# Side-chain swaps in a nanobody against a calcium-binding protein

Target, a calcium-binding protein: MVEEAIVDCYNESEQVTGLYTMIEDNLAVPFETTVLGVPVTVVRVQLTLRDEIVAVCRRAGTRQTVPLLDLPLPSPPPAGSEWIAAYHHWRRGG

Starting nanobody, numbered sequentially along its chain: EVQLVESGGGLVQAGGSLRLSCVASGINIEDLFLAWYRQPPGNERDWVATILRDMTVYADSVKGRFTVSRDNAKNTLYLQMNSLEPEDTATYYCWDVVRKIWGQGTLVTVSS

Computed backbone of the complex, before any changes:
Amino acid sequence: MVEEAIVDCYNESEQVTGLYTMIEDNLAVPFETTVLGVPVTVVRVQLTLRDEIVAVCRRAGTRQTVPLLDLPLPSPPPAGSEWIAAYHHWRRGG
Amino acid sequence: EVQLVESGGGLVQAGGSLRLSCVASGINIEDLFLAWYRQPPGNERDWVATILRDMTVYADSVKGRFTVSRDNAKNTLYLQMNSLEPEDTATYYCWDVVRKIWGQGTLVTVSS
């Protein structure tokens, strides 16, 4: 039971790392979007130490991160955004 | 050590079908994040398809024609390619996304 729980955590970390790699390689950046009514430029993605994928956003010379799962996508979405959809699906247990 | 070996490539006429196999060793395939890539002659490698758990993701150029699947008992990833077109001509690779390990590739040639 404990050994299976440890393996499951390791597998999830590897799966998020794989999703990050596919997003980093395929998502067309930079692109612009609006977060809480504020226009921002997404310049890259980053994998945090807690195994979360975040968008690195720029506005007015400052840089902030937004959880990728919370990032609104523009219309039309950037090329490679199907991998963001894959990340959403993975998070829901799929 | 993870190793990946592709097979099933060959010469096929346009409109035909092939099934490619990628046999993994060194770890259970259900624990791997694997993708299919292809490299057309004289071009860079392009992503084709991925399976992650029960989710499948395809490049727009192959959607509806190619199907990725796996057989955990045989530790094998498959790519079923239908309605092949000459532009599908490429060396097809299996790739462990996390460990950055490529197979040796299998050549698919689609004649018009």

All structures and binding effects here are computed rather than measured, so they may be mistaken.

## F33I + L52I

This variant scores below the starting design, our first baseline. The binder's F33, in CDR1, rests against target Q15, G18, L19, M22 and W83, while its L52, in CDR2, meets Q15, L19 and W90. Isoleucine branches close to the backbone and may fit this largely nonpolar patch poorly, but the variant has no reliable pose to check.

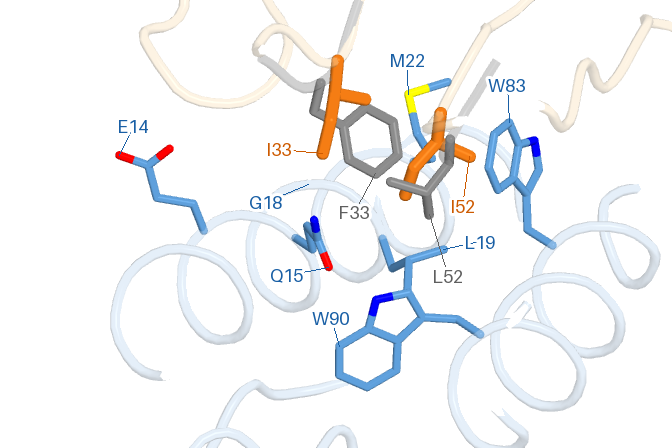
F33I + L52I near target Q15, L19, M22, W83 and W90, with old side chains gray, new ones orange and target residues blue. The close-ups each come from a single predicted structure, whose polar contacts are dashed; the discussion ignores those that don't recur across predictions.

## R53E

R53E is predicted to weaken binding. In CDR2, R53 hydrogen-bonds to target Q15 and lies against W90. Glutamate is shorter, opposite in charge and unable to donate that bond, any of which could matter. The model cannot place the variant with confidence.

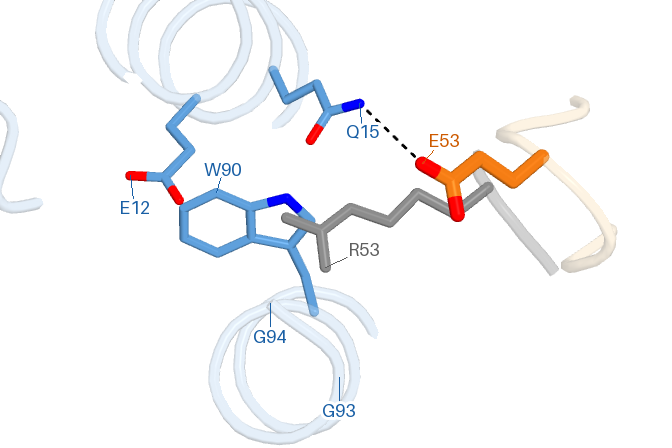
R53E with target E12, Q15 and W90.

## V57A + K100D

Predicted binding is much weaker. V57 in CDR2 leans on target W83, and K100 in CDR3 only grazes T21. Alanine trims a nonpolar contact, while aspartate adds negative charge opposite an acidic target. Either could hurt, and no dependable pose emerges.

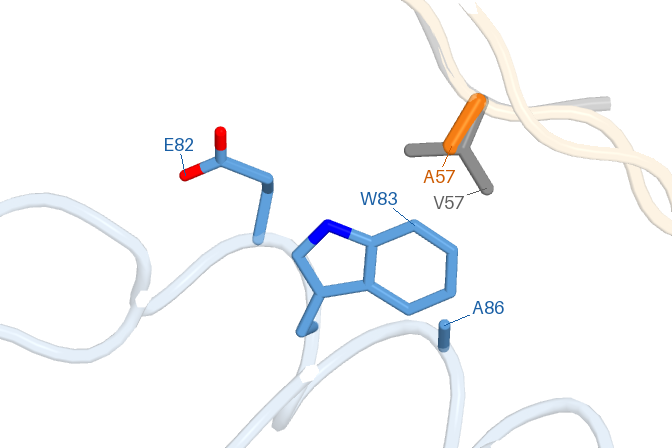
V57A, with the variant laid onto the baseline pose, beside target E82, W83 and A86.

## L32M + V97F

This pair scores far above the baseline and replaces it. In CDR3, V97 touches target G18, T21 and M22; the larger F97 keeps M22 and reaches W83. In CDR1, L32 has no steady contact, and M32 just brushes target Y10.

The pose also shifts. Binder F33 leaves G18, L19 and M22, the backbone of binder G26 hydrogen-bonds to that of target D8, and binder I27 meets D8 and Y10. A ring suits methionine and tryptophan neighbors, making F97 the likelier contributor, though the swaps are not tested separately.

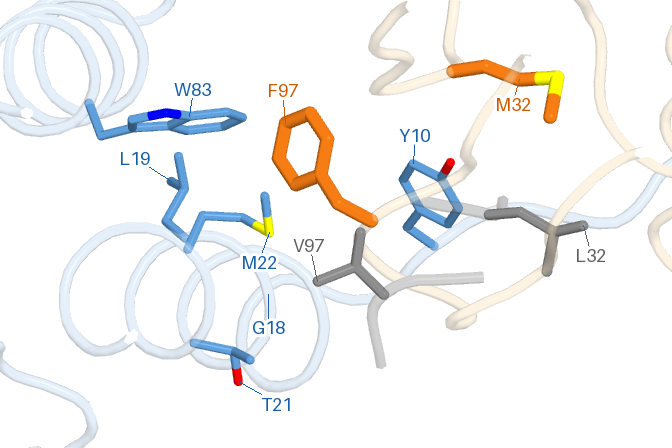
L32M + V97F with target Y10, G18, T21, M22 and W83.

## G26E + V98F

Together these swaps are predicted to weaken binding greatly. G26 in CDR1 makes the new backbone bond to target D8, and V98 in CDR3 sits against Y10, E14 and Q15. Glutamate could repel D8, and phenylalanine could crowd its neighbors. With the pose uncertain, both remain guesses.

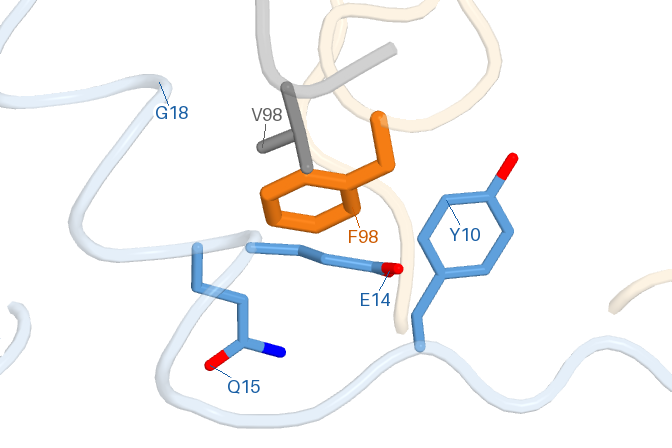
V98F with target Y10, E14, Q15 and G18.

## T50G

T50G is predicted to strengthen binding and joins the baseline. T50 in CDR2 presses against target W83, which glycine hardly reaches. Elsewhere, the binder's framework residues Y37 and W47 gain a hydrogen bond and a close contact, respectively, with target N26, and binder L52 reaches A86. Binder G26 and I27 lose their hold on the target's D8–Y10 loop.

Removing the side chain may let this face of the nanobody settle more comfortably around W83. A residue that touches the target is not necessarily helping.

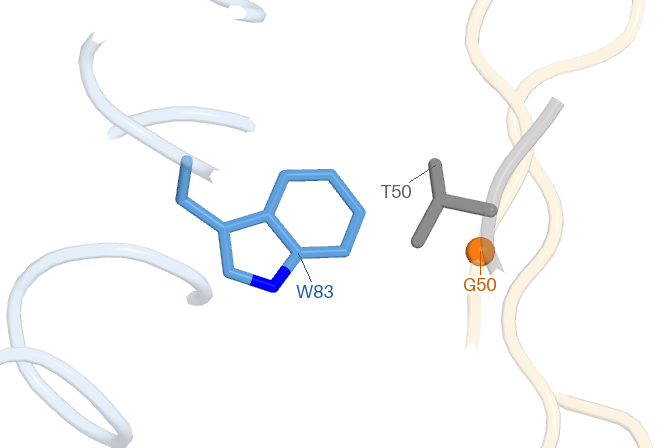
T50G beside target W83.

## D31S + M55I

The variant falls far below the baseline in predicted binding and has no trustworthy pose. D31 in CDR1 makes no lasting target contact, whereas M55 in CDR2 lies along target A85, A86 and H89. Flexible methionine may follow that helix better than a branched side chain does, but D31S could also affect the binder's own loop.

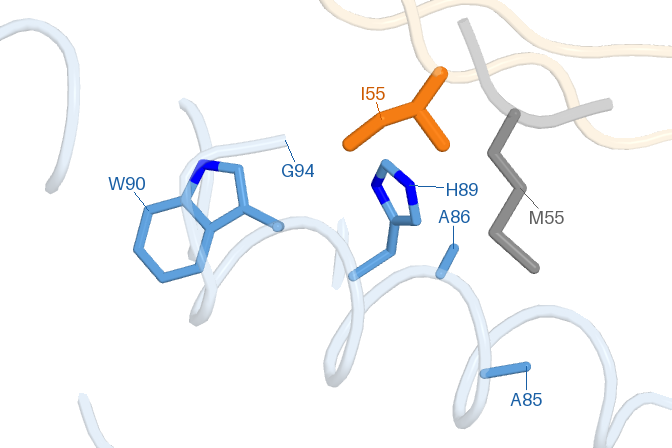
M55I with target A85, A86 and H89.

## G50T + L52P

Predicted binding drops sharply, and the placement becomes unreliable. G50T restores the threonine beside target W83, already known to score below glycine. L52P replaces a leucine touching target L19, A86 and W90 with a residue that restricts the backbone and may distort CDR2. Its share of the loss is unknown.

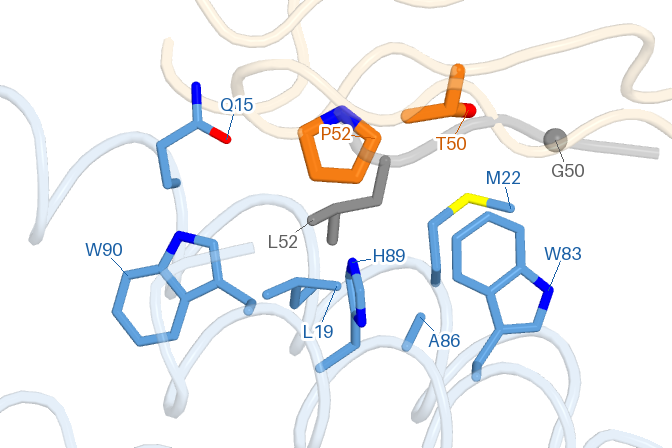
G50T + L52P with target L19, W83, A86 and W90.

## R53L

R53L scores far below the baseline. R53 still hydrogen-bonds to target Q15, which a leucine side chain cannot do, and the variant finds no convincing pose. Since both an acidic and a nonpolar replacement lose, arginine's reach, charge or hydrogen-bond donors probably matter.

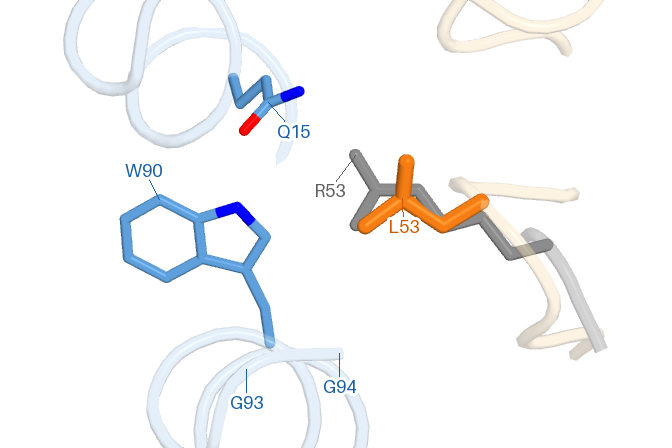
R53L with target Q15, W90, G93 and G94.

## F33L + G50E

With these swaps, predicted binding is much weaker. Binder F33 now contacts target Q15, and G50 barely reaches W83. Leucine gives up the flat ring, while glutamate puts bulk and charge where even threonine is unfavorable. No confident structure is available to separate these explanations.

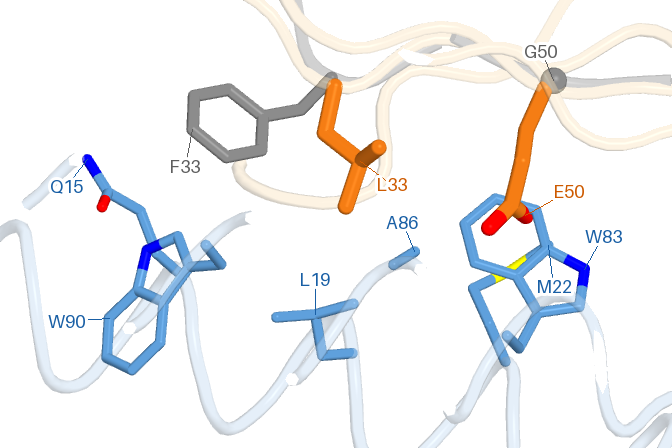
F33L + G50E, with the variant laid onto the baseline pose, near target Q15, M22 and W83.

## L52I + F97V

This combination is predicted to weaken binding. Binder I52 touches target Q15 instead of leucine's L19, A86 and W90. Binder V97 keeps G18 and M22 but trades W83 for T21.

The pose shifts, and binder F33 returns to G18, L19 and M22, much as at the start. Binder D54 loses a hydrogen bond to target H89, and binder M55 leaves A85. This suggests that the ring at 97 helps set the binder's orientation, although L52I may contribute.

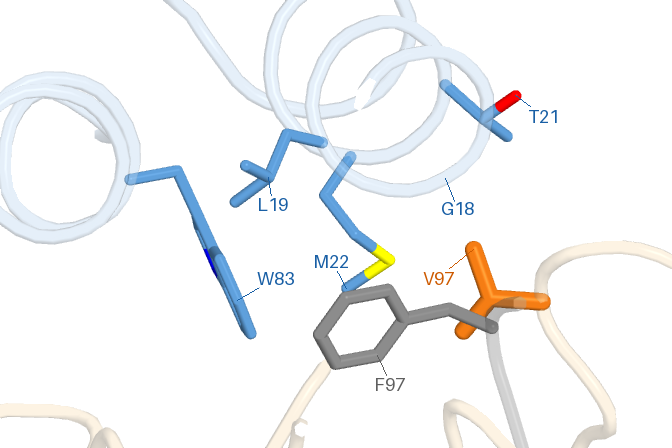
F97V with target G18, T21, M22 and W83.

## N28P + V98P

Predicted binding is stronger, and both prolines enter the baseline. In CDR1, N28 has no stable contact, but P28 meets target V7. In CDR3, V98 touches target E14 and Q15, while P98 touches Y10 and E14. Binder I27 now lies along target D8, C9 and Y10, at the cost of binder L52's contacts with L19 and W90 and binder K63's with E82.

Proline offers a compact nonpolar surface and stiffens loops, which may help hold CDR1 and CDR3 against the target's V7–Y10 loop. Neither swap can be credited alone.

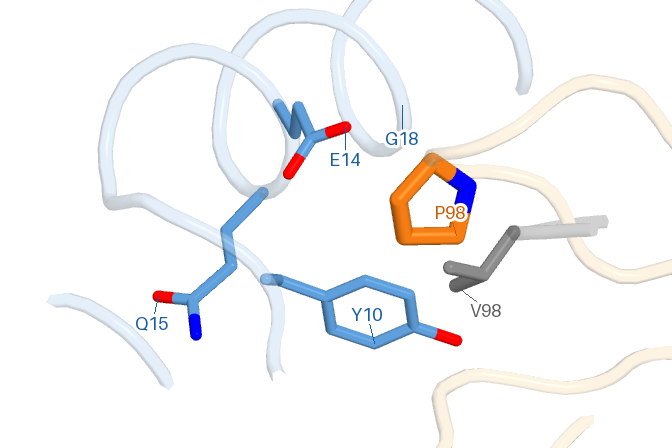
V98P with target Y10, E14 and Q15.

## R53Y

R53Y is predicted to weaken binding severely. In the current baseline, R53 hydrogen-bonds to the backbone of target W90 and rests against W90 and G94. Tyrosine can donate a hydrogen bond too, yet the pose becomes uncertain. Taken with R53E and R53L, this points to a preference for a long, flexible, positive side chain.

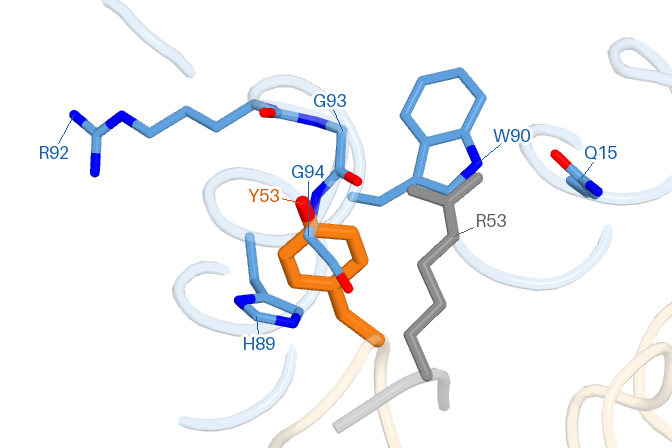
R53Y, with the variant laid onto the baseline pose, near target H89, W90 and G94.

## F33D

This variant scores well below the baseline, a large loss. Binder F33 nestles among target Y10, Q15 and W90, and its backbone hydrogen-bonds to Y10. D33 keeps only a glancing contact with Q15. Binder L52 regains W90, but binder I27 comes away from D8, C9 and Y10.

A small charged group is a poor substitute for a ring among aromatic neighbors. This swap isolates position 33, and it agrees with the earlier losses involving F33I and F33L.

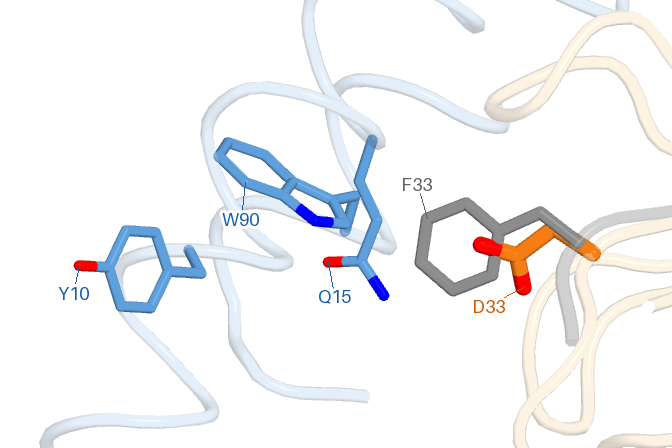
F33D with target Y10, Q15 and W90.

## L52I + D96V

Predicted binding is far weaker, with no dependable pose. Binder L52 touches target A86, while D96 in CDR3 lies against target Y10 and hydrogen-bonds to it. Valine's side chain cannot make that bond, a plausible cost. However, L52I appears only in weaker variants and never alone, so it remains suspect too.

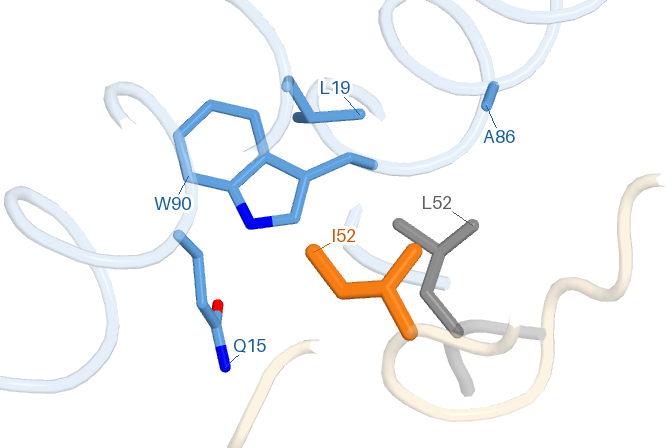
L52I with target Q15, L19, A86 and W90.

## M55T + P98F

These swaps put the variant far below the baseline, and its placement is unresolved. Threonine shortens the binder side chain that spans target A85, A86 and H89. Phenylalanine replaces the compact proline beside target Y10 and E14. The result echoes the variants containing M55I and V98F, suggesting that 55 needs length and 98 has little room, though neither is isolated.

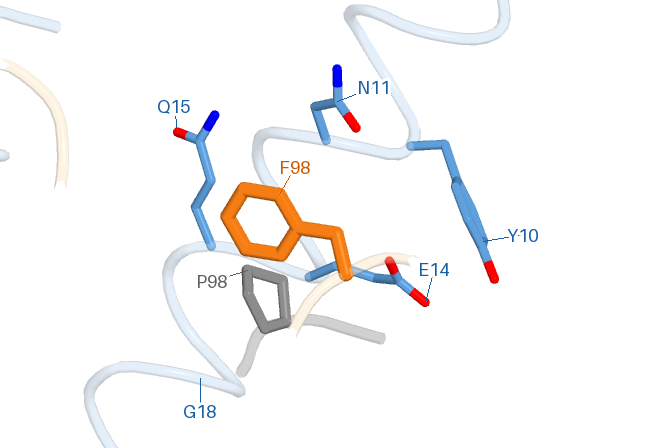
P98F with target Y10, E14 and Q15.

## P28N + F97V

Reverting these positions is predicted to weaken binding greatly. Binder N28 loses proline's contact with target V7. Binder F97 covers target G18, L19, M22 and W83, whereas V97 reaches G18, T21 and M22.

The pose shifts again: binder F33 moves onto G18, L19 and W83, and binder I27 leaves D8, C9 and Y10. As before, F33 seems to move toward the patch that F97 vacates.

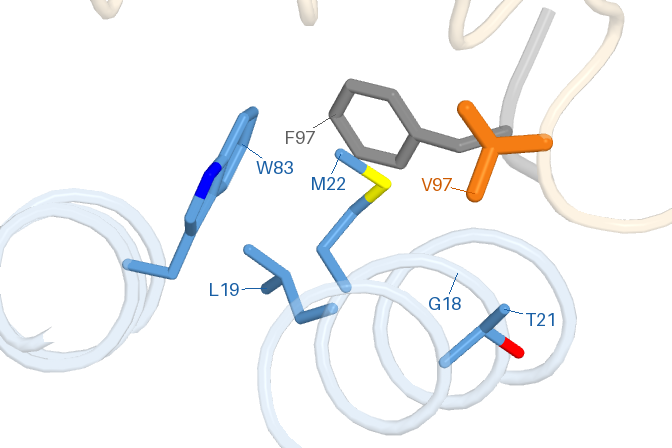
F97V with target G18, L19, T21, M22 and W83.

## The final design and what the predictions favor

The best design carries N28P + L32M + T50G + V97F + V98P. It scores far above the start, and its interface is predicted with confidence.

Final sequence: EVQLVESGGGLVQAGGSLRLSCVASGIPIEDMFLAWYRQPPGNERDWVAGILRDMTVYADSVKGRFTVSRDNAKNTLYLQMNSLEPEDTATYYCWDFPRKIWGQGTLVTVSS

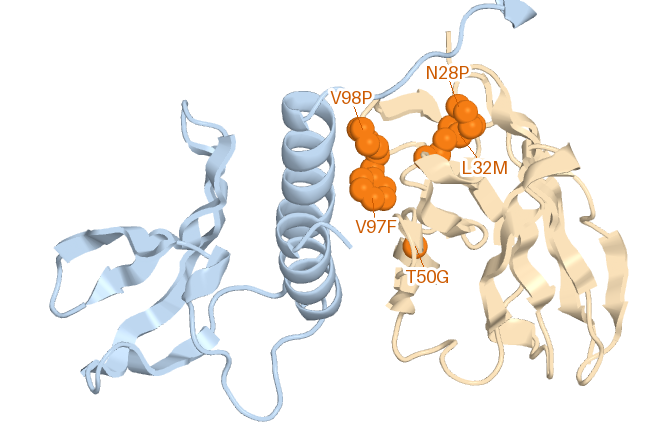
The final complex, with the target pale blue, the binder pale orange and side chains that differ from the start as orange spheres.

The predictions favor aromatic rings at binder positions 97 and 33. F97 covers the target's G18, L19, M22 and W83, and F33 sits among Y10, Q15 and W90. Beside target W83, position 50 does best with no side chain.

Along the target's A85–G94 stretch, the favored binder has arginine at 53 reaching W90, with methionine at 55 and leucine at 52 against the helix. At the target's V7–Y10 loop, it presents I27, prolines at 28 and 98, and hydrogen bonds from the G26 backbone and D96. Binder R99 forms salt bridges with target D8 and E14, as binder K63 does with E82, though neither is tested by a swap.

The clearest things to avoid, according to the predictions, are glutamate, leucine or tyrosine at 53, aspartate at 33 and threonine at 50. Paired swaps also argue, less directly, against valine at 97 or 96, phenylalanine at 98, isoleucine or proline at 52, short branched residues at 55, and new negative charges facing this acidic target.